Scientist: The target is a zinc finger CGNR domain-containing protein from Actinomycetota, possibly just one domain of it: MSSVPPDDPALHLTVAYVNTYDLFPEPADHLTPDVAGRLAGRYGQARLAPGLRSADLDELRALRHRFYAVFAGDSDAAKLAALDEVLESIDARARLGADGRLAAIAPDDDPVRHLGAVCANALANAMAVGGPGRFGTCAAHPCACGYVDRTRAGRQRFCCQLCNDRTAAAAYRDRRRSAT

The starting design is a 73-residue minibinder: QDDDEHRFQQIVRYFEYSLKQFKKDPDDEDIVEQFHEDLKILLKYLEKLMKSGSSDIDNIKKIYNEAKKYEKL

Predicted complex (target, then binder):
Amino acid sequence: MSSVPPDDPALHLTVAYVNTYDLFPEPADHLTPDVAGRLAGRYGQARLAPGLRSADLDELRALRHRFYAVFAGDSDAAKLAALDEVLESIDARARLGADGRLAAIAPDDDPVRHLGAVCANALANAMAVGGPGRFGTCAAHPCACGYVDRTRAGRQRFCCQLCNDRTAAAAYRDRRRSAT
Amino acid sequence: QDDDEHRFQQIVRYFEYSLKQFKKDPDDEDIVEQFHEDLKILLKYLEKLMKSGSSDIDNIKKIYNEAKKYEKL
Repeated sequence: MSSVPPDDPALHLTVAYVNTYDLFPEPADHLTPDVAGRLAGRYGQARLAPGLRSADLDELRALRHRFYAVFAGDSDAAKLAALDEVLESIDARARLGADGRLAAIAPDDDPVRHLGAVCANALANAMAVGGPGRFGTCAAHPCACGYVDRTRAGRQRFCCQLCNDRTAAAAYRDRRRSAT
Repeated sequence: QDDDEHRFQQIVRYFEYSLKQFKKDPDDEDIVEQFHEDLKILLKYLEKLMKSGSSDIDNIKKIYNEAKKYEKL
């Protein structure tokens, strides 16, 4: 049984960030620079918020897409490779953090690259603790939200309880009909 | 993940999705049942928000009254 990933605000930031794109009821992109700034402020990255509120939206969308691939990867290797692609895309540099651990840092003042570094460090630390298998996309139709499995057993299938309950209710109805 | 804002967003999204499916295929038993379940969850959550004194109470009441009309379908 893998270890439970830490309760890291930057991990929650990453999840909220990737889930700014909805596939249902219609494809809808809720991401704006203001949204990115609000999420950063909400999840312990207040220093990034002003720069993000004026950031390039296409750059924010591209970074979000790369992070989503970490959750959507169909194997542990694919999830690790997707995170490497995030690090490459922001031109990350390895530096020692205050705790003596290696961390990815942005190479310049681009607020989107700084967001990328913060989020990538959170994902890397969570992978080191719990393994890449802790990252998934919701099995509820048509949700597909990214999530991090912080359950003891590490067998989470849904991003939230609502999606779980809805899927169970649908399965119950199907069984009832098939019994006729 | 499972915070109040995410939960409300998902409730609204599921209702809007199932309403669209219902309009497309109002005779499919599974679609109709899912639509009414999603509507029930939405109405219960909006009632909770109205009782809690949300700062956006007038907008929530408007959404509630519009959604309530679907109970009879």

Where does it sit?

Colleague: Its first helix lies along target loops bearing Asp22, Phe24, Pro25 and Pro142, and reaches Cys160, Leu162 and Cys163. Its second helix presents acidic side chains to the target's Arg166, Arg173, Arg176 and Arg177. Every structure and binding effect here is computed rather than measured.

Scientist: Take Y14F+E33Q. Binder Tyr14 rests against the target's Phe24, Leu162, Cys163 and Arg166, while Glu33 forms salt bridges with its Arg173, Arg176 and Arg177.

Colleague: Predicted affinity is about the same, so the starting design remains the parent sequence, the best so far. Phe14 keeps those neighbours and adds target Pro142, while Gln33 only touches Arg173. Neither the hydroxyl nor the charge seems essential.

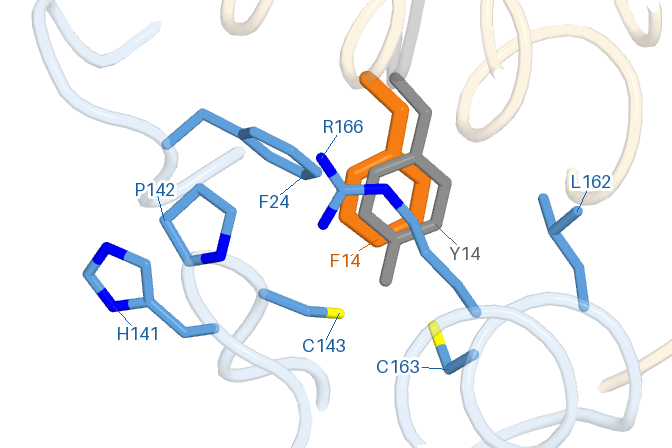
Y14F near Phe24, Pro142, Leu162 and Arg166, with the old side chain gray, the new one orange and target residues blue. Throughout, dashed lines are the polar contacts of just the one model drawn; some don't hold up in repeat predictions, and the text doesn't count them.

Scientist: What about R13N? Binder Arg13 pairs with target Asp22 and lies against Phe24 and Pro25.

Colleague: No real change is predicted. Asn13 keeps the packing and hydrogen-bonds to Asp22, which may stand in for the salt bridge.

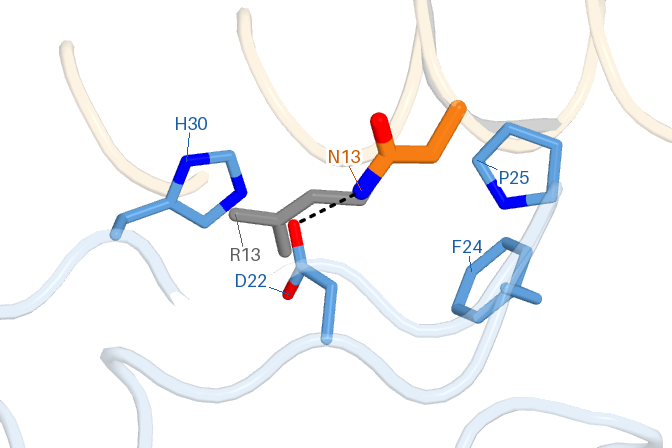
R13N with target Asp22, Phe24 and Pro25.

Scientist: And Y17W+E29S? Binder Tyr17 touches the target's Phe24, Pro25 and Pro142, and Glu29 pairs with its Arg177.

Colleague: This candidate is expected to bind much like the parent sequence. Trp17 covers the same residues, suggesting that either aromatic ring fits. Ser29 only grazes Arg177, so that salt bridge looks dispensable.

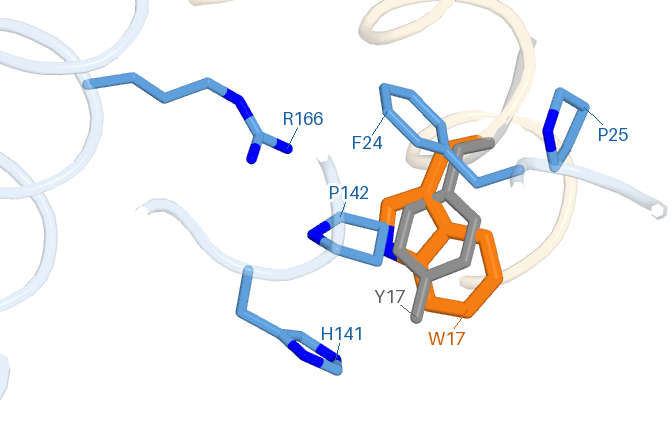
Y17W with target Phe24, Pro25 and Pro142.

Scientist: R13E reverses the charge of the binder arginine paired with target Asp22. What happens?

Colleague: It is expected to hurt. Glu13 still touches target Phe24 and gains a hydrogen bond to His30, but it puts a negative charge beside Asp22. Since neutral asparagine is tolerated, repulsion is a likelier cause than the missing salt bridge.

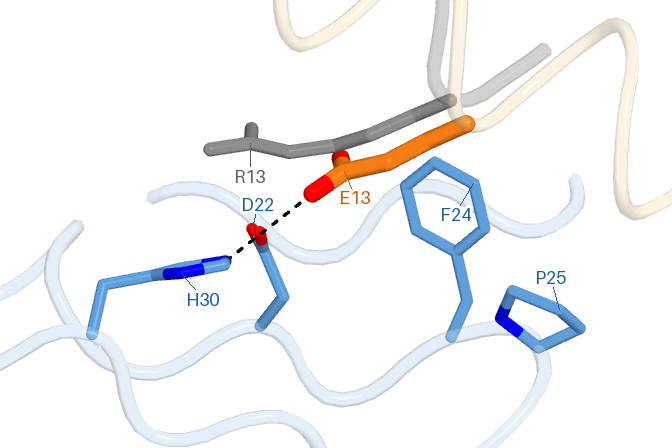
R13E with target Asp22, Phe24 and His30.

Scientist: E33D shortens the binder glutamate that reaches target Arg173, Arg176 and Arg177.

Colleague: Predicted binding holds steady. Asp33 touches Arg173 but forms a salt bridge only with Arg177, another sign that the full network is unnecessary.

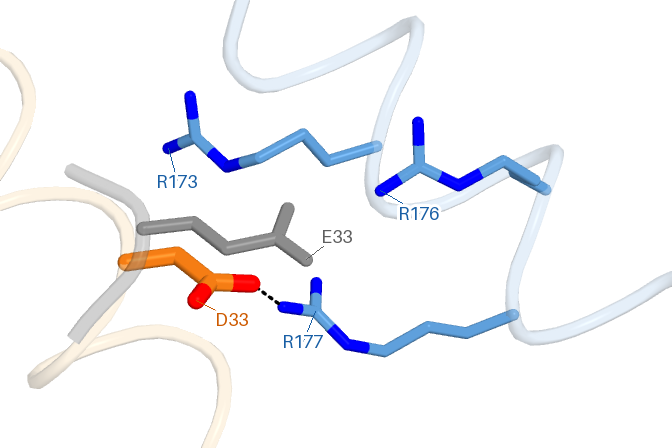
E33D with target Arg173, Arg176 and Arg177.

Scientist: How about E29G, removing the binder side chain that pairs with target Arg177?

Colleague: It makes little predicted difference. The backbone of Gly29 hydrogen-bonds to Arg177, perhaps compensating.

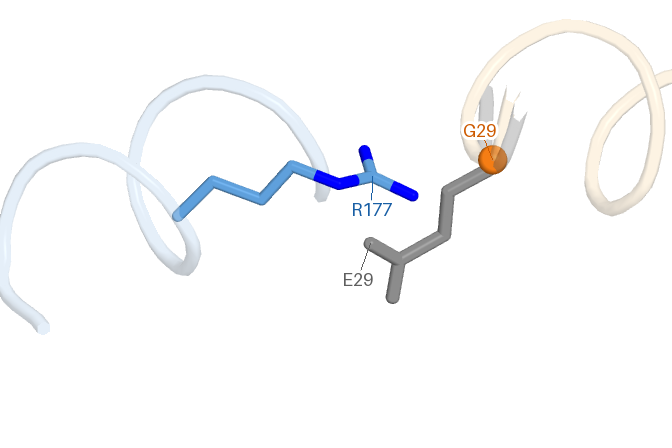
E29G with target Arg177.

Scientist: Consider D3F+Y14T. Binder Asp3 just brushes target Tyr43, and Tyr14 sits among Phe24, Leu162, Cys163 and Arg166.

Colleague: Predicted affinity is far lower, and the binder shifts on the target. Phe3 meets target Arg42, while Thr14 keeps only Leu162 and Arg166. Binder Asp2 and His6 also leave target Cys160. Threonine may be too short to fill the space, though Phe3 could share the blame.

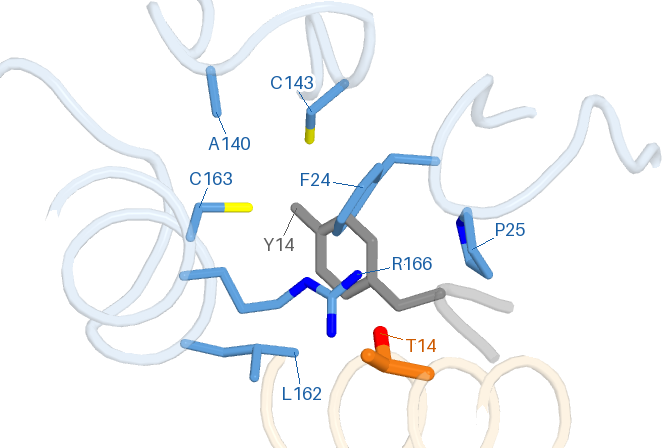
Y14T with target Phe24, Leu162, Cys163 and Arg166.

Scientist: What does E16Y do? Binder Glu16 rests on target Pro25.

Colleague: It is predicted to bind more tightly, and this candidate becomes the parent sequence. Tyr16 touches the same proline. An aromatic ring plausibly suits that nonpolar surface better than a carboxylate, though no new contact explains the gain.

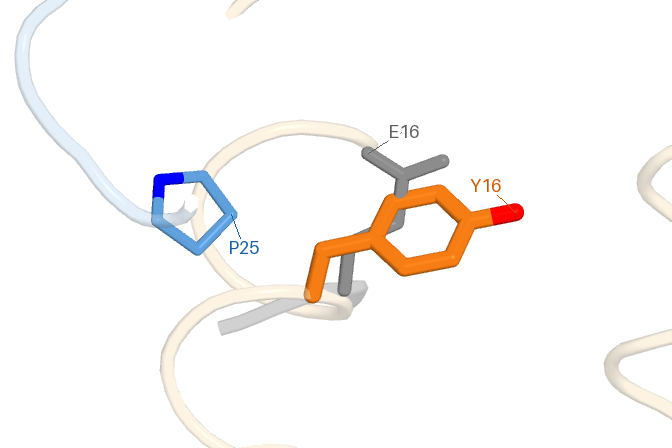
E16Y with target Pro25.

Scientist: On that background, take R13K. Binder Arg13 has its salt bridge to target Asp22 and packs against Phe24 and Pro25.

Colleague: Expected affinity is essentially unchanged. Lys13 keeps the salt bridge and the Phe24 contact, so either positive side chain appears to serve.

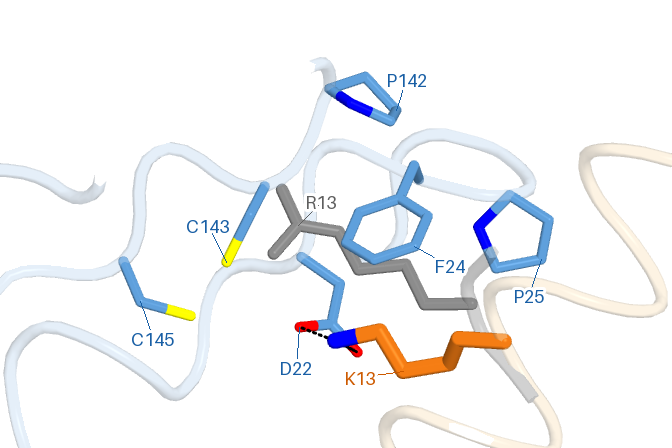
R13K with target Asp22, Phe24 and Pro25.

Scientist: And Y17R? In this parent sequence, binder Tyr17 touches target Phe24, Pro25, His141 and Pro142, and hydrogen-bonds to His141.

Colleague: That is expected to hurt badly. Arg17 retains only Phe24 and Pro142, and binder Tyr16 loses its contact with target Pro25. With tryptophan tolerated earlier, this patch seems to prefer a broad ring to a flexible, charged chain.

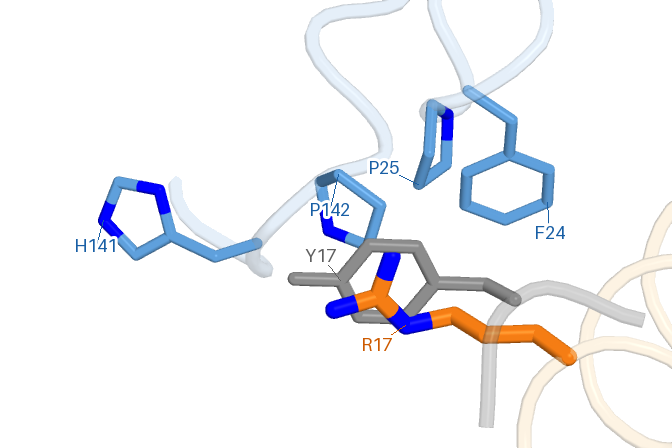
Y17R with target Phe24, Pro25, His141 and Pro142.

Scientist: What about E29G with Tyr16 present? Binder Glu29 still pairs with target Arg177.

Colleague: Again the prediction is neutral, with the glycine backbone hydrogen-bonding to Arg177. Glu29 stays, but seems to contribute little.

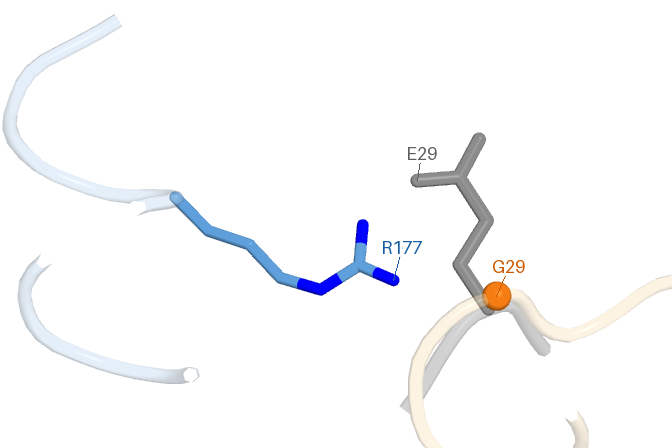
E29G beside target Arg177.

Scientist: E29K+Q34F changes that same partner of Arg177, along with binder Gln34, which touches target Arg166 and hydrogen-bonds to Arg173.

Colleague: This candidate is predicted to bind more weakly. Lys29 finds no lasting contact. Phe34 spreads over target Arg166, Ala169, Ala170 and Arg173 but cannot make the hydrogen bond, and binder Tyr17 loses its own to target His141. Those losses, or a positive charge near the arginines, may be responsible, but the substitutions' effects cannot be separated.

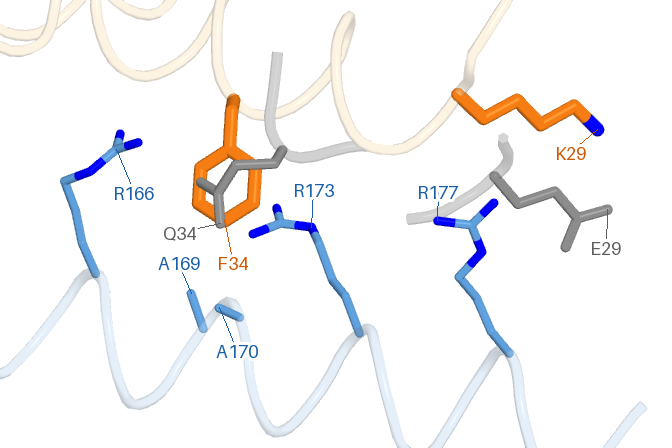
Q34F and E29K with target Arg166, Ala169, Ala170, Arg173 and Arg177.

Scientist: How does E33I fare? Binder Glu33 now forms salt bridges with target Arg173 and Arg176.

Colleague: Predicted affinity stays level. Ile33 packs against Arg173 without any charge pairing. Those salt bridges may gain little over interactions with water.

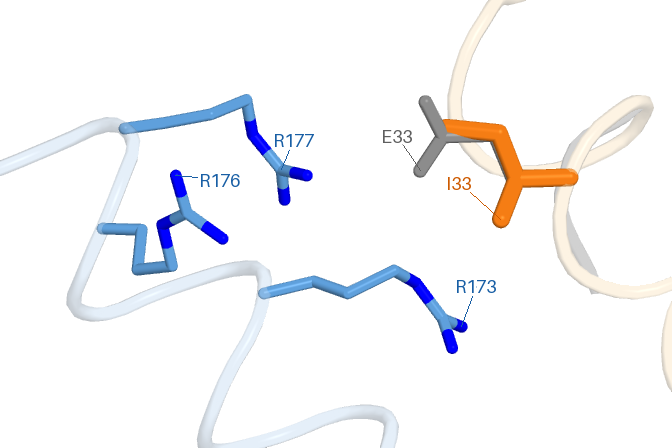
E33I with target Arg173, Arg176 and Arg177.

Scientist: Take I11A+Y14M. Binder Ile11 touches target Leu162, and Tyr14 contacts Pro142, Leu162, Cys163 and Arg166.

Colleague: The pair is expected to help, and joins Tyr16 in the parent sequence. Ala11 hardly reaches Leu162, while Met14 lies against target Pro142, Cys143 and Arg166. Binder Gln1 gains packing on target His12 and Val148, and binder Arg7 on Cys160. Less bulk may let the helix settle while methionine keeps the reach that threonine lacks, but neither substitution can be credited alone.

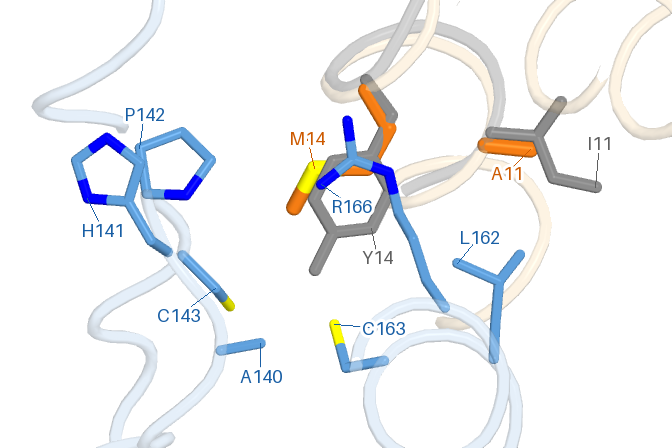
Y14M and I11A with target Pro142, Cys143, Leu162 and Arg166.

Scientist: What about R13K+Q34E? Binder Arg13 now pairs with target Asp22 and hydrogen-bonds to the backbone of Phe24 and Cys143. Binder Gln34 touches target Arg166 and hydrogen-bonds to Arg173.

Colleague: No appreciable change is expected. Lys13 keeps Asp22 but loses the backbone bonds, and Glu34 forms salt bridges with both arginines. The effects may cancel, or each may be small.

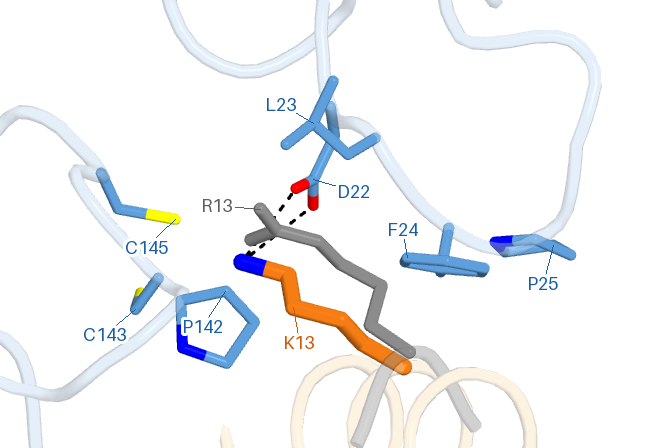
R13K with target Asp22, Phe24 and Cys143.

Scientist: And Q10F? Binder Gln10 sits against target Cys160 and Cys163.

Colleague: Predicted affinity is much lower. Phe10 lies against target Phe24 and Cys145 instead. Binder Gln1 loses its packing on target Val15 and Val148, and binder Asp3 its salt bridge to target Arg42. The ring probably cannot fit where glutamine does, unsettling the binder's N-terminus.

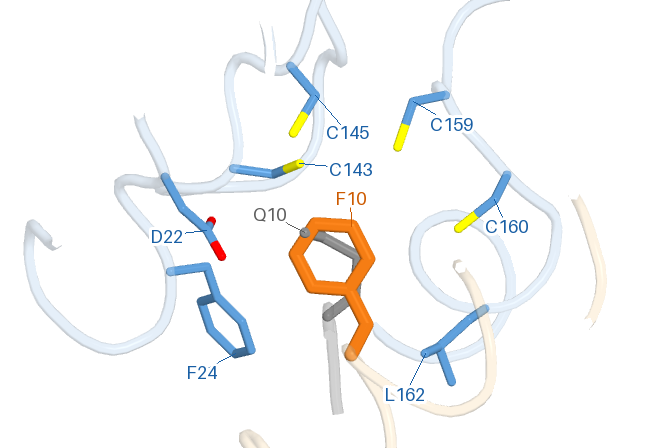
Q10F with target Phe24, Cys145 and Cys160.

Scientist: Consider R7E+Q9N. Binder Arg7 touches target Cys160, while Gln9 has no persistent partner.

Colleague: Together they are expected to hurt. Glu7 keeps Cys160 and adds a hydrogen bond to the backbone of target Gln161, and Asn9 remains out of contact. However, binder Gln1 loses target His12, Val15 and its backbone bond to Val148. That rearrangement may be the cost, though asparagine's poorer helix-forming tendency could also matter.

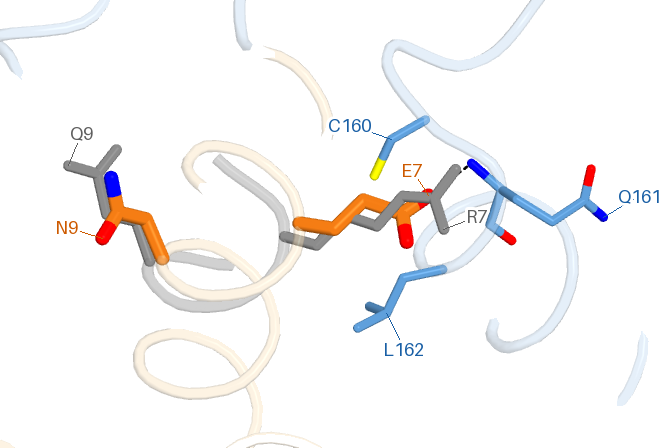
R7E and Q9N with target Cys160, Gln161 and Leu162.

Scientist: What of Q10R+D38M? Binder Gln10 contacts target Cys160 and Cys163, and Asp38 pairs with the target's Arg166.

Colleague: This candidate is predicted to bind far more weakly, and it sits differently. Arg10 turns to target Asp22 and Phe24, Met38 has no stable contact, and binder Gln1 again loses its hold. As with phenylalanine, a larger residue at position 10 leaves the cysteines, but losing the Arg166 salt bridge may contribute too.

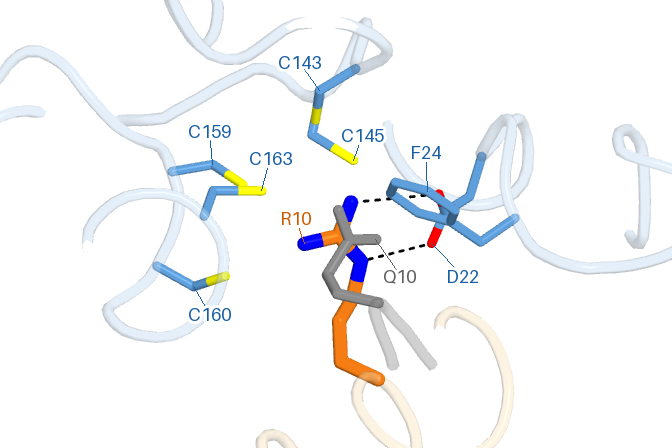
Q10R with target Asp22, Phe24, Cys160 and Cys163.

Scientist: Which design is best overall?

Colleague: The one carrying I11A+Y14M+E16Y. Its predicted affinity is far higher than the starting design's, and its interface is modelled with confidence: QDDDEHRFQQAVRMFYYSLKQFKKDPDDEDIVEQFHEDLKILLKYLEKLMKSGSSDIDNIKKIYNEAKKYEKL

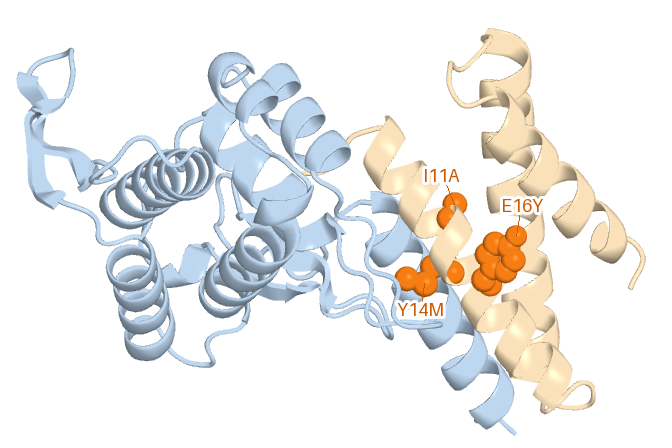
The final complex, with the target pale blue, the binder pale orange and side chains that differ from the start as orange spheres.

Scientist: So what does this target want from a binder?

Colleague: The predictions favor a close fit along the binder's first helix: glutamine at 10 against target Cys160 and Cys163, an aromatic ring at 17 over Pro25, His141 and Pro142, and a sizeable hydrophobic residue at 14, best as methionine alongside Ala11. Tyrosine is favored over glutamate at 16, although it has no steady target contact in the final model. Position 13 accepts a positive or neutral polar partner for target Asp22. Several weaker candidates disturb the binder's N-terminal contacts near target Val148 and Cys160, so these look worth preserving.

On the second helix, binder positions 29 and 33 tolerate losing their charge. Glutamine or glutamate at 34 and aspartate at 38 suit the target's arginines, though neither position is varied alone. The predictions argue against bulk at 10, an acid at 13 and arginine at 17. With less certainty, because they come in pairs, they also disfavor threonine at 14, lysine at 29, phenylalanine at 34 and glutamate at 7.